Client: The target is a bacterial four helix bundle protein: MDMNGQNKQENIGHENKHQRFVRVAERRTNELLDKIRILGNCSNKNTYAYTDEELSLIFAEVERALRTARGRFRPAKRGRFSLRK

The starting minibinder is: SERLERSFRRLQDVTADLIEMYREMEESGEASEAAIRMVRRITVALLRLLEAFSRNNPRLRRIFERVLRRVGLTEEDVRRMAEEAEAAAASS

Folding the sequences together gives this model.
Amino acid sequence: MDMNGQNKQENIGHENKHQRFVRVAERRTNELLDKIRILGNCSNKNTYAYTDEELSLIFAEVERALRTARGRFRPAKRGRFSLRK
Amino acid sequence: SERLERSFRRLQDVTADLIEMYREMEESGEASEAAIRMVRRITVALLRLLEAFSRNNPRLRRIFERVLRRVGLTEEDVRRMAEEAEAAAASS
Repeated sequence: MDMNGQNKQENIGHENKHQRFVRVAERRTNELLDKIRILGNCSNKNTYAYTDEELSLIFAEVERALRTARGRFRPAKRGRFSLRK
Repeated sequence: SERLERSFRRLQDVTADLIEMYREMEESGEASEAAIRMVRRITVALLRLLEAFSRNNPRLRRIFERVLRRVGLTEEDVRRMAEEAEAAAASS
């Protein structure tokens, strides 16, 4: 019993902001990865019919969402953290 | 079709920007390994999405191959990274 797990009580019982970010962000990332994979399955023309126009709209919306999310992260790297809720 | 190629290329550009981002995070040492890993896994998923839709369109295929060369990756690299990401998720 050389290591004292009890002195971790402050961190375990009261999650700090970085620990919360990692926990929440990992869960959200896993959910996002799953949805991206499922969207990729829609490329199968044996199962689905789609037009170039429809695909173009999908790619544009995914691009926009990614750029918006990325922009919120860049200010946090150079200055204030902006993932507040 | 020109609109499709343009939107496909724009999504690839965002993906390349994200690759640059996690490489900068690795070099800076300021970002946690968890954050770097999350961004890398997202970029792998996006590359696989783009690859999946490129299979049935030779023009998109050429665009996809060009971006991989630009970021210094091969399709085998993407496949290996995806397998590693799936293995890591299964063990977490």

Consultant: All structures and binding changes here are computed predictions, not laboratory measurements.

Client: In binder helix 1, Phe8 rests against target Phe59, while Glu24 has no steady contact. Does the p.Phe8Val, p.Glu24Gln mutant enhance predicted binding?

Consultant: No, predicted binding falls sharply, and the binder cannot be placed reliably. Lost contact with Phe59 may contribute, but neither substitution is isolated.

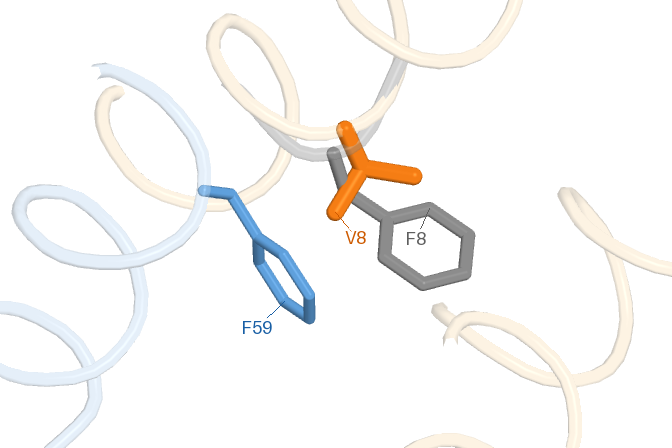
Binder p.Phe8Val near target Phe59, with the old side chain gray, the new one orange and target residues blue. Each close-up shows one of several predicted models, with close polar atoms joined by dashes; the text follows the consensus of the predictions, so the two can differ.

Client: Binder Leu4, in helix 1, touches target Asp52, Leu55, Ser56 and Phe59; Ala45, in helix 2, touches Ile36. By your estimate, does p.Leu4Lys with p.Ala45Gly strengthen, weaken or preserve binding?

Consultant: Weakens it greatly, by this estimate, with no dependable arrangement. Lysine probably suits that partly hydrophobic patch poorly, and glycine can loosen a helix.

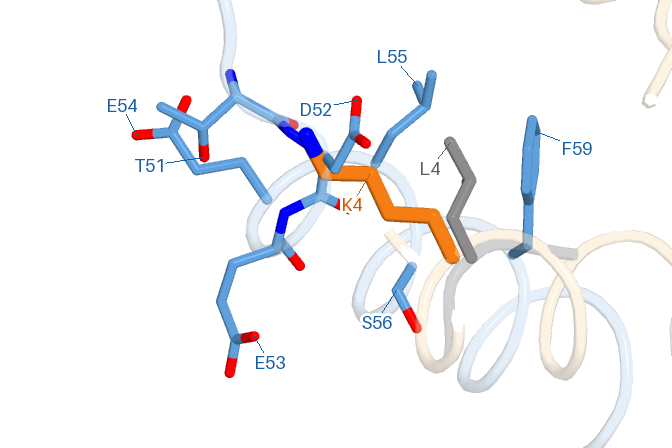
Binder p.Leu4Lys, overlaid on the earlier pose, near target Asp52, Leu55, Ser56 and Phe59.

Client: Binder Arg10 lies against target Glu63, and Leu46 against Ile36 and Leu66. Could p.Arg10Lys with p.Leu46Phe weaken the interaction?

Consultant: Yes, it likely does. Lys10 keeps its partner and Phe46 additionally reaches target Val62, so the contacts don't explain the decline.

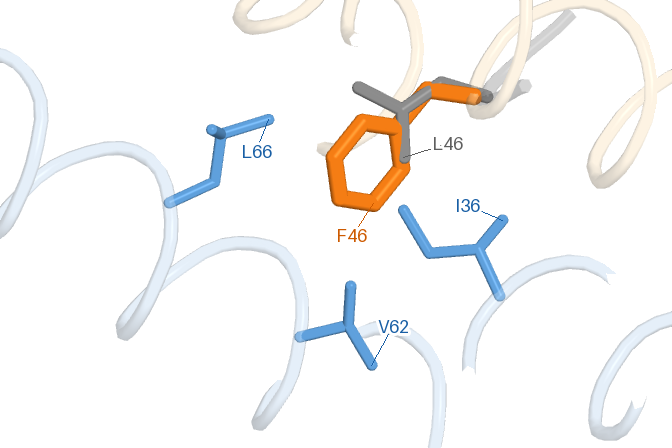
Binder p.Leu46Phe among target Ile36, Val62 and Leu66.

Client: Binder Leu11 meets target Phe59, Val62 and Glu63; Phe53, in helix 2, meets Cys42, Ser43, Tyr50, Leu55 and Phe59. Does p.Leu11Tyr with p.Phe53Tyr enhance binding?

Consultant: No, predicted binding is reduced. Tyr53 adds a hydrogen bond to the backbone of target Leu39, but Tyr11 leaves Glu63 and binder Leu4 loses Leu55 and Phe59. The bulkier side chains may displace helix 1.

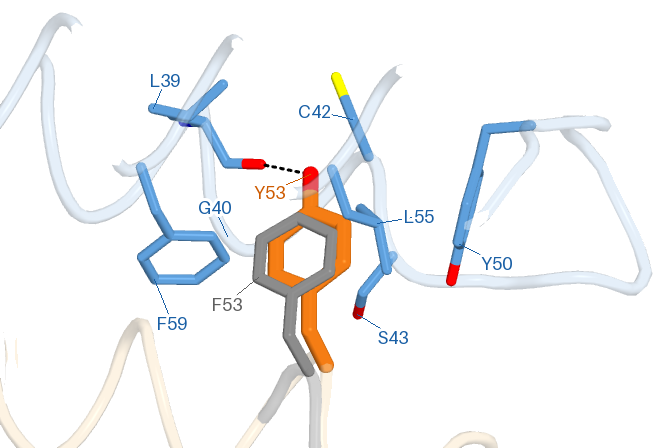
Binder p.Phe53Tyr among target Leu39, Cys42, Ser43, Tyr50, Leu55 and Phe59.

Client: Binder Arg10 touches target Glu63, Val14 touches Glu63, Leu66 and Arg67, and Asn56 grazes Ser43, Lys45 and Tyr50. What is your estimate for p.Arg10Asn, p.Val14Lys and p.Asn56Glu together?

Consultant: Weaker binding, by this estimate. Glu56 meets target Lys45, but Asn10 hardly reaches Glu63, and Lys14 retains only Glu63. Losing hydrophobic cover over Leu66 is a plausible cause.

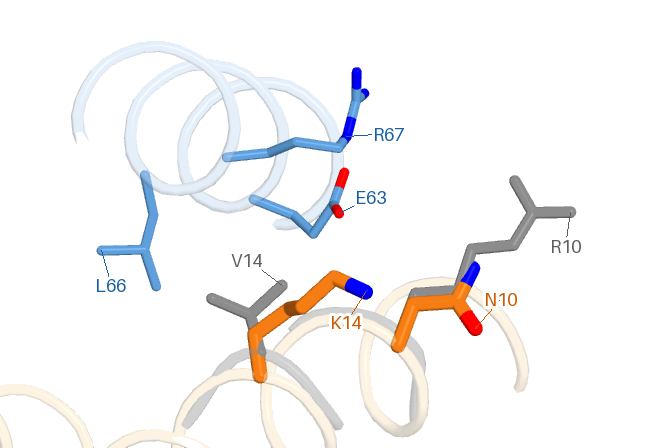
Binder p.Val14Lys and p.Arg10Asn near target Glu63, Leu66 and Arg67.

Client: Binder Leu11 sits on target Phe59, Val62 and Glu63. In helix 2, Arg37 forms a salt bridge with target Glu26, and Arg41 hydrogen-bonds to Asn30 and touches Leu33. Could p.Leu11Ser, p.Arg37Phe and p.Arg41Tyr weaken the interaction?

Consultant: Yes, likely by a lot; no trustworthy complex emerges. Serine offers little hydrophobic surface and phenylalanine cannot form a salt bridge, though the blame can't be divided.

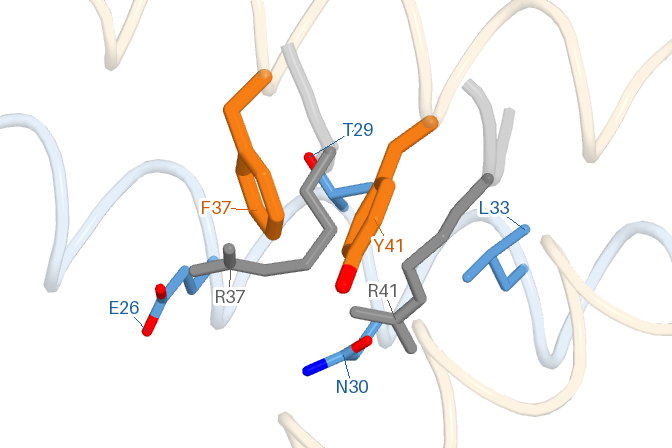
Binder p.Arg41Tyr and p.Arg37Phe near target Glu26, Thr29, Asn30 and Leu33.

Client: Binder Asn56 only brushes target Ser43, Lys45 and Tyr50, and Ile63, in helix 3, has no regular partner. Does p.Asn56Gln with p.Ile63Leu enhance binding?

Consultant: Yes, predicted binding improves, and this becomes the baseline. Gln56 settles against target Ser43 and Lys45, perhaps through its longer reach. Leu63 stays off the interface but could act indirectly.

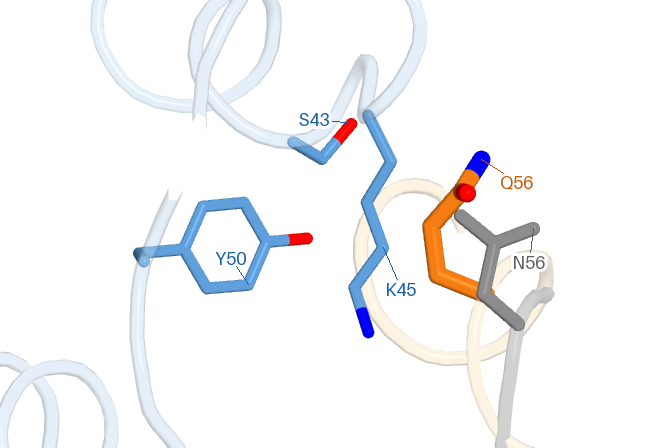
Binder p.Asn56Gln near target Ser43, Lys45 and Tyr50.

Client: Binder Arg3 forms a salt bridge with target Glu53, and both its backbone and Ser7 hydrogen-bond to Ser56. How would you estimate p.Arg3Gln with p.Ser7Phe?

Consultant: Much weaker binding, by this estimate, and an uncertain placement. Glutamine lacks the charge for Glu53, while phenylalanine lacks serine's hydroxyl and may crowd the target helix.

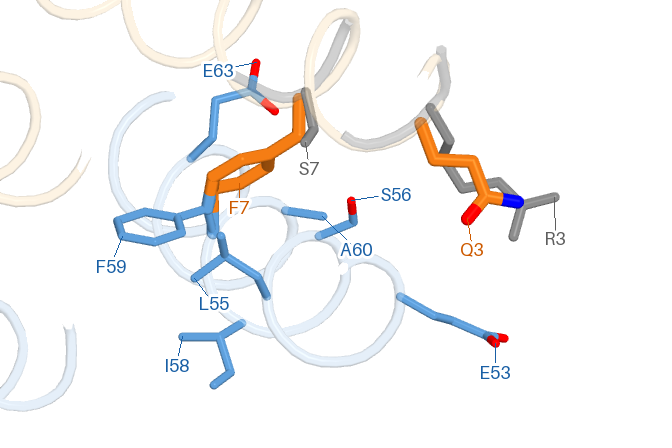
Binder p.Ser7Phe and p.Arg3Gln near target Glu53, Ser56, Phe59 and Ala60.

Client: Binder Asp17, in helix 1, forms a salt bridge with target Arg67; Ala89, in helix 4, skims Asn30. Could p.Asp17Glu with p.Ala89Ile weaken the interaction?

Consultant: Unlikely; it is predicted to strengthen it, and both join the baseline. Glu17 pairs with target Arg67 and Arg70, while Ile89 has no steady contact. The longer acidic side chain is the likelier explanation.

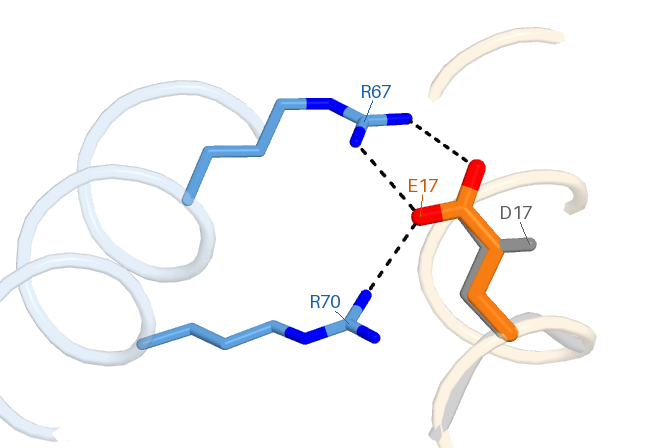
Binder p.Asp17Glu beside target Arg67 and Arg70.

Client: Binder Leu4 covers target Asp52, Leu55, Ser56 and Phe59, and Leu46 now touches Leu66. Does p.Leu4Gln with p.Leu46Ile enhance binding?

Consultant: No, predicted binding drops steeply, without a credible docking. As with lysine, a polar residue at position 4 may be costly, although isoleucine's different branching could also matter.

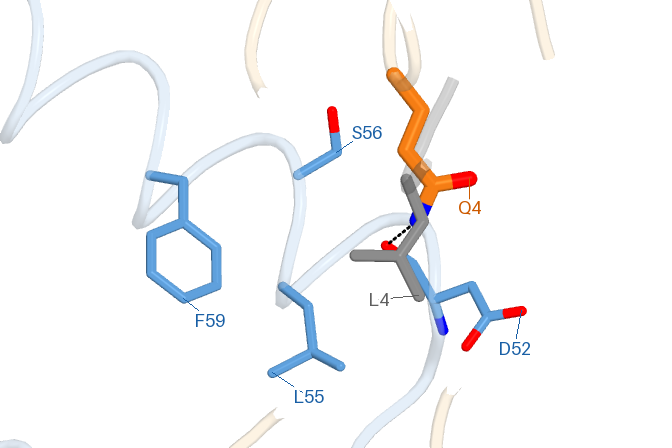
Binder p.Leu4Gln near target Asp52, Leu55, Ser56 and Phe59.

Client: Binder Ser32, in a loop, and Leu50 and Glu51, in helix 2, make no lasting target contact. What do you expect from p.Ser32Pro, p.Leu50Met and p.Glu51Gln?

Consultant: Binding is roughly preserved, by this estimate, so the baseline stays. Pro32 just grazes target His18 and the others remain uninvolved, which probably explains the tolerance.

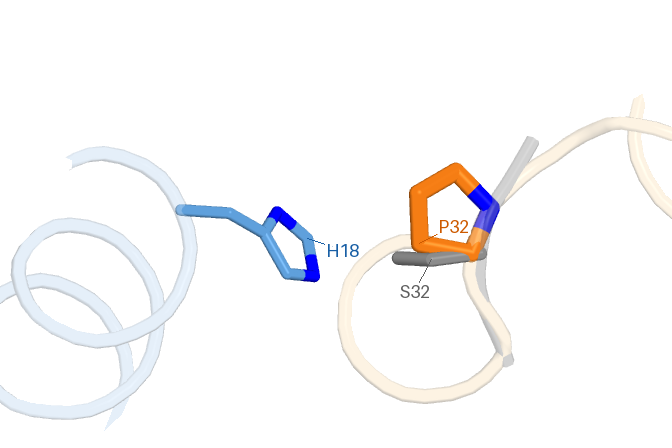
Binder p.Ser32Pro near target His18.

Client: Binder Ala45 touches target Ile36; Ala52 touches Gly40 and makes a backbone hydrogen bond to Ser43. Could p.Ala45Arg with p.Ala52Ser weaken the interaction?

Consultant: Yes, it likely weakens it severely. Ser52 keeps the same contacts. Arg45 spreads across target Leu33, Ile36 and Arg37, where the nearby like charge suggests repulsion.

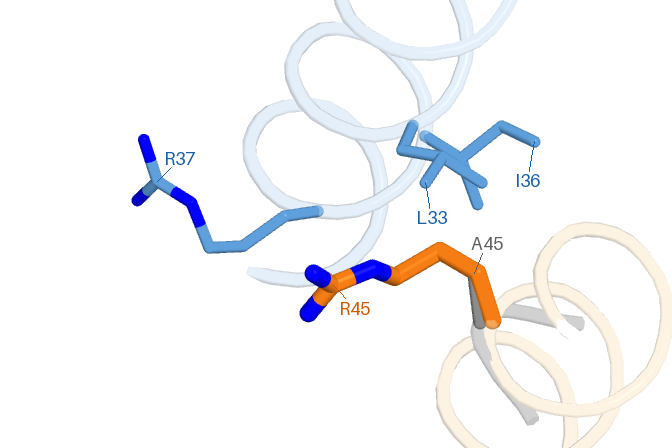
Binder p.Ala45Arg near target Leu33, Ile36 and Arg37.

Client: Binder Ser7 hydrogen-bonds to target Ser56, and Ala45 leans on Ile36. Does pairing p.Ser7Phe with p.Ala45Gly enhance binding?

Consultant: No, predicted binding is greatly reduced, and the pose is unresolved. Crowding or a loosened helix could be responsible; each substitution has appeared in another poor mutant, but never alone.

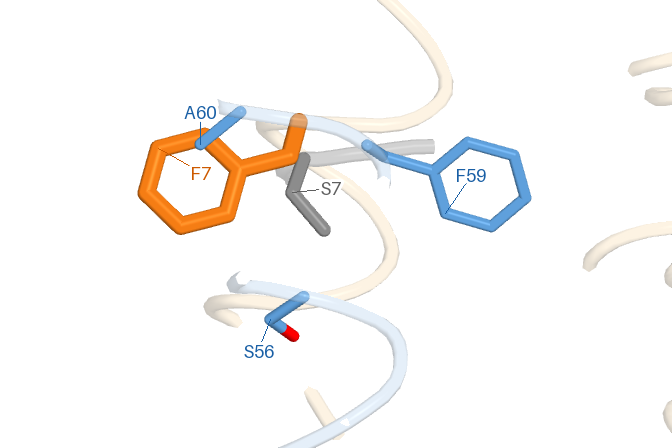
Binder p.Ser7Phe near target Ser56, Phe59 and Ala60.

Client: Binder Phe8 contacts target Phe59, and Val14 contacts Leu66 and Arg67. Would p.Phe8Ser with p.Val14Leu strengthen, weaken or preserve binding?

Consultant: About preserves it, by this estimate, and neither is kept. Ser8 still touches target Phe59, as binder Leu50 now does, and Leu14 adds Glu63. A ring at position 8 thus seems dispensable here, so its loss alone may not explain the first mutant.

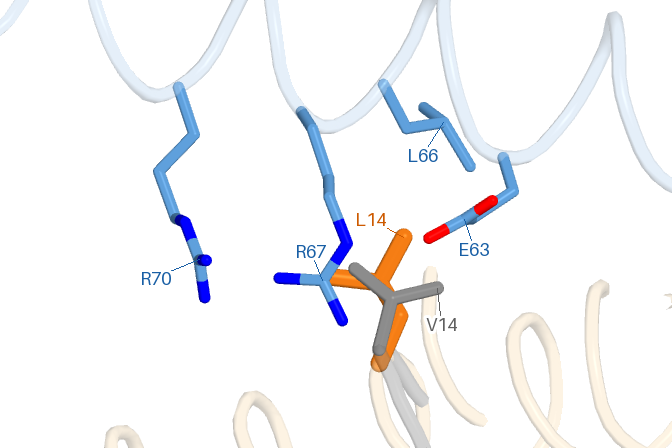
Binder p.Val14Leu near target Glu63, Leu66, Arg67 and Arg70.

Client: Binder Ser1 makes a backbone hydrogen bond to target Asp52, Val14 touches Leu66 and Arg67, and Glu17 bridges Arg67 and Arg70. Could p.Ser1Thr, p.Val14Ala and p.Glu17Asp weaken the interaction?

Consultant: Yes, they likely do. Thr1 keeps its bond, but Ala14 scarcely reaches target Glu63 and Leu66, and Asp17 loses the salt bridges. Shortening these neighboring side chains probably loosens their hold.

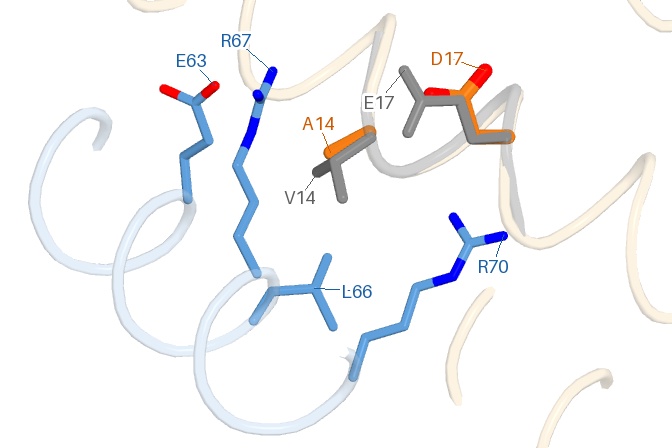
Binder p.Val14Ala and p.Glu17Asp near target Glu63, Leu66, Arg67 and Arg70.

Client: Binder Ala45 touches target Ile36, while Thr43 in helix 2 and Asp77 in helix 4 have no steady partners. Does the p.Thr43Gly, p.Ala45Gln, p.Asp77Glu mutant enhance binding?

Consultant: Yes, predicted binding rises, and all three enter the baseline. Gln45 lies against target Leu33 and Ile36 and hydrogen-bonds to Leu33's backbone, while binder Ile89 gains Asn30. Gly43 and Glu77 stay clear. Glutamine plausibly supplies reach without arginine's charge, though its effect isn't isolated.

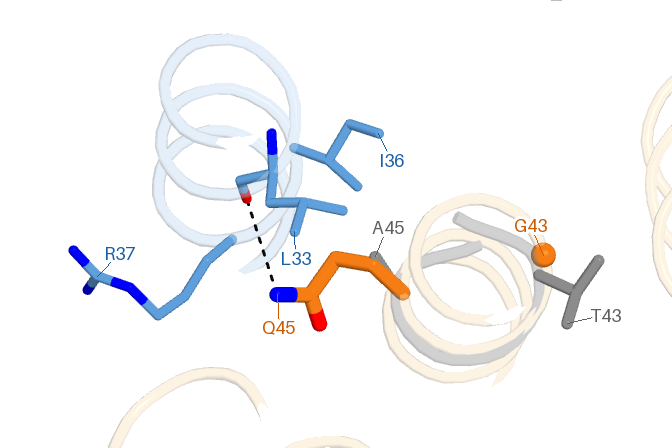
Binder p.Ala45Gln and p.Thr43Gly, with target Leu33, Ile36 and Arg37.

Client: Binder Arg3 engages target Glu53 and Ser56, Leu11 meets Phe59, Val62 and Glu63, and Leu49 meets Ile36 and Leu39. What is your estimate for p.Arg3Gln, p.Leu11Pro and p.Leu49Ala?

Consultant: Far weaker binding, by this estimate, with no reliable structure for the complex. Proline probably disrupts helix 1, while the other substitutions remove a charge and hydrophobic bulk.

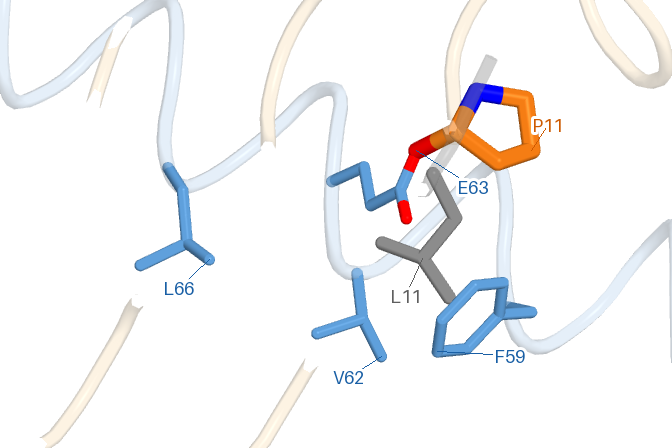
Binder p.Leu11Pro near target Phe59, Val62, Glu63 and Leu66.

Client: Which design comes out best?

Consultant: The one carrying p.Asp17Glu, p.Thr43Gly, p.Ala45Gln, p.Asn56Gln, p.Ile63Leu, p.Asp77Glu and p.Ala89Ile. It is predicted to bind far better than the start, with a confidently modelled interface: SERLERSFRRLQDVTAELIEMYREMEESGEASEAAIRMVRRIGVQLLRLLEAFSRQNPRLRRLFERVLRRVGLTEEEVRRMAEEAEAAIASS

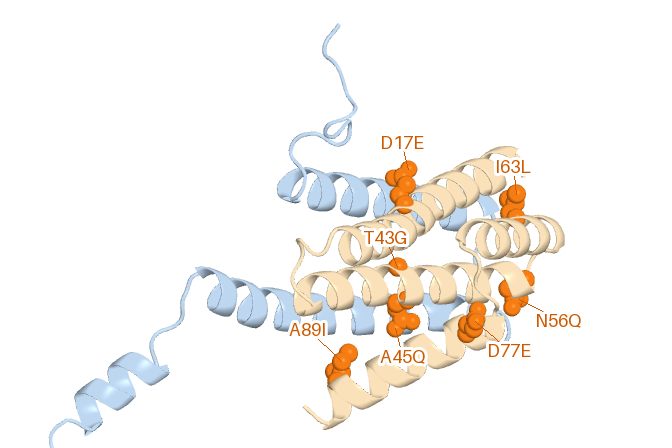
The final complex, with target pale blue, binder pale orange and side chains differing from the start as orange spheres.

Client: What does this target want from a binder?

Consultant: The predictions favor hydrophobic side chains on binder helices 1 and 2: leucines at 4, 11, 46 and 49, Phe53, and valine or leucine at 14. These cover target Ile36, Leu39, Leu55, Phe59, Val62 and Leu66.

Around them, they favor complementary charges: binder Arg3 for target Glu53, Arg37 for Glu26, and Glu17 for Arg67 and Arg70. They also favor a small Ser7 against target Ser56, and neutral glutamines at binder 45 and 56, reaching target Leu33 and Lys45 respectively.

They disfavor polar replacements for the central leucines, extra bulk at 7, 11 or 46, proline within helix 1, shortening at 14 and 17, and positive charge facing target Arg37. Because substitutions always came in groups, each single-position preference remains an inference.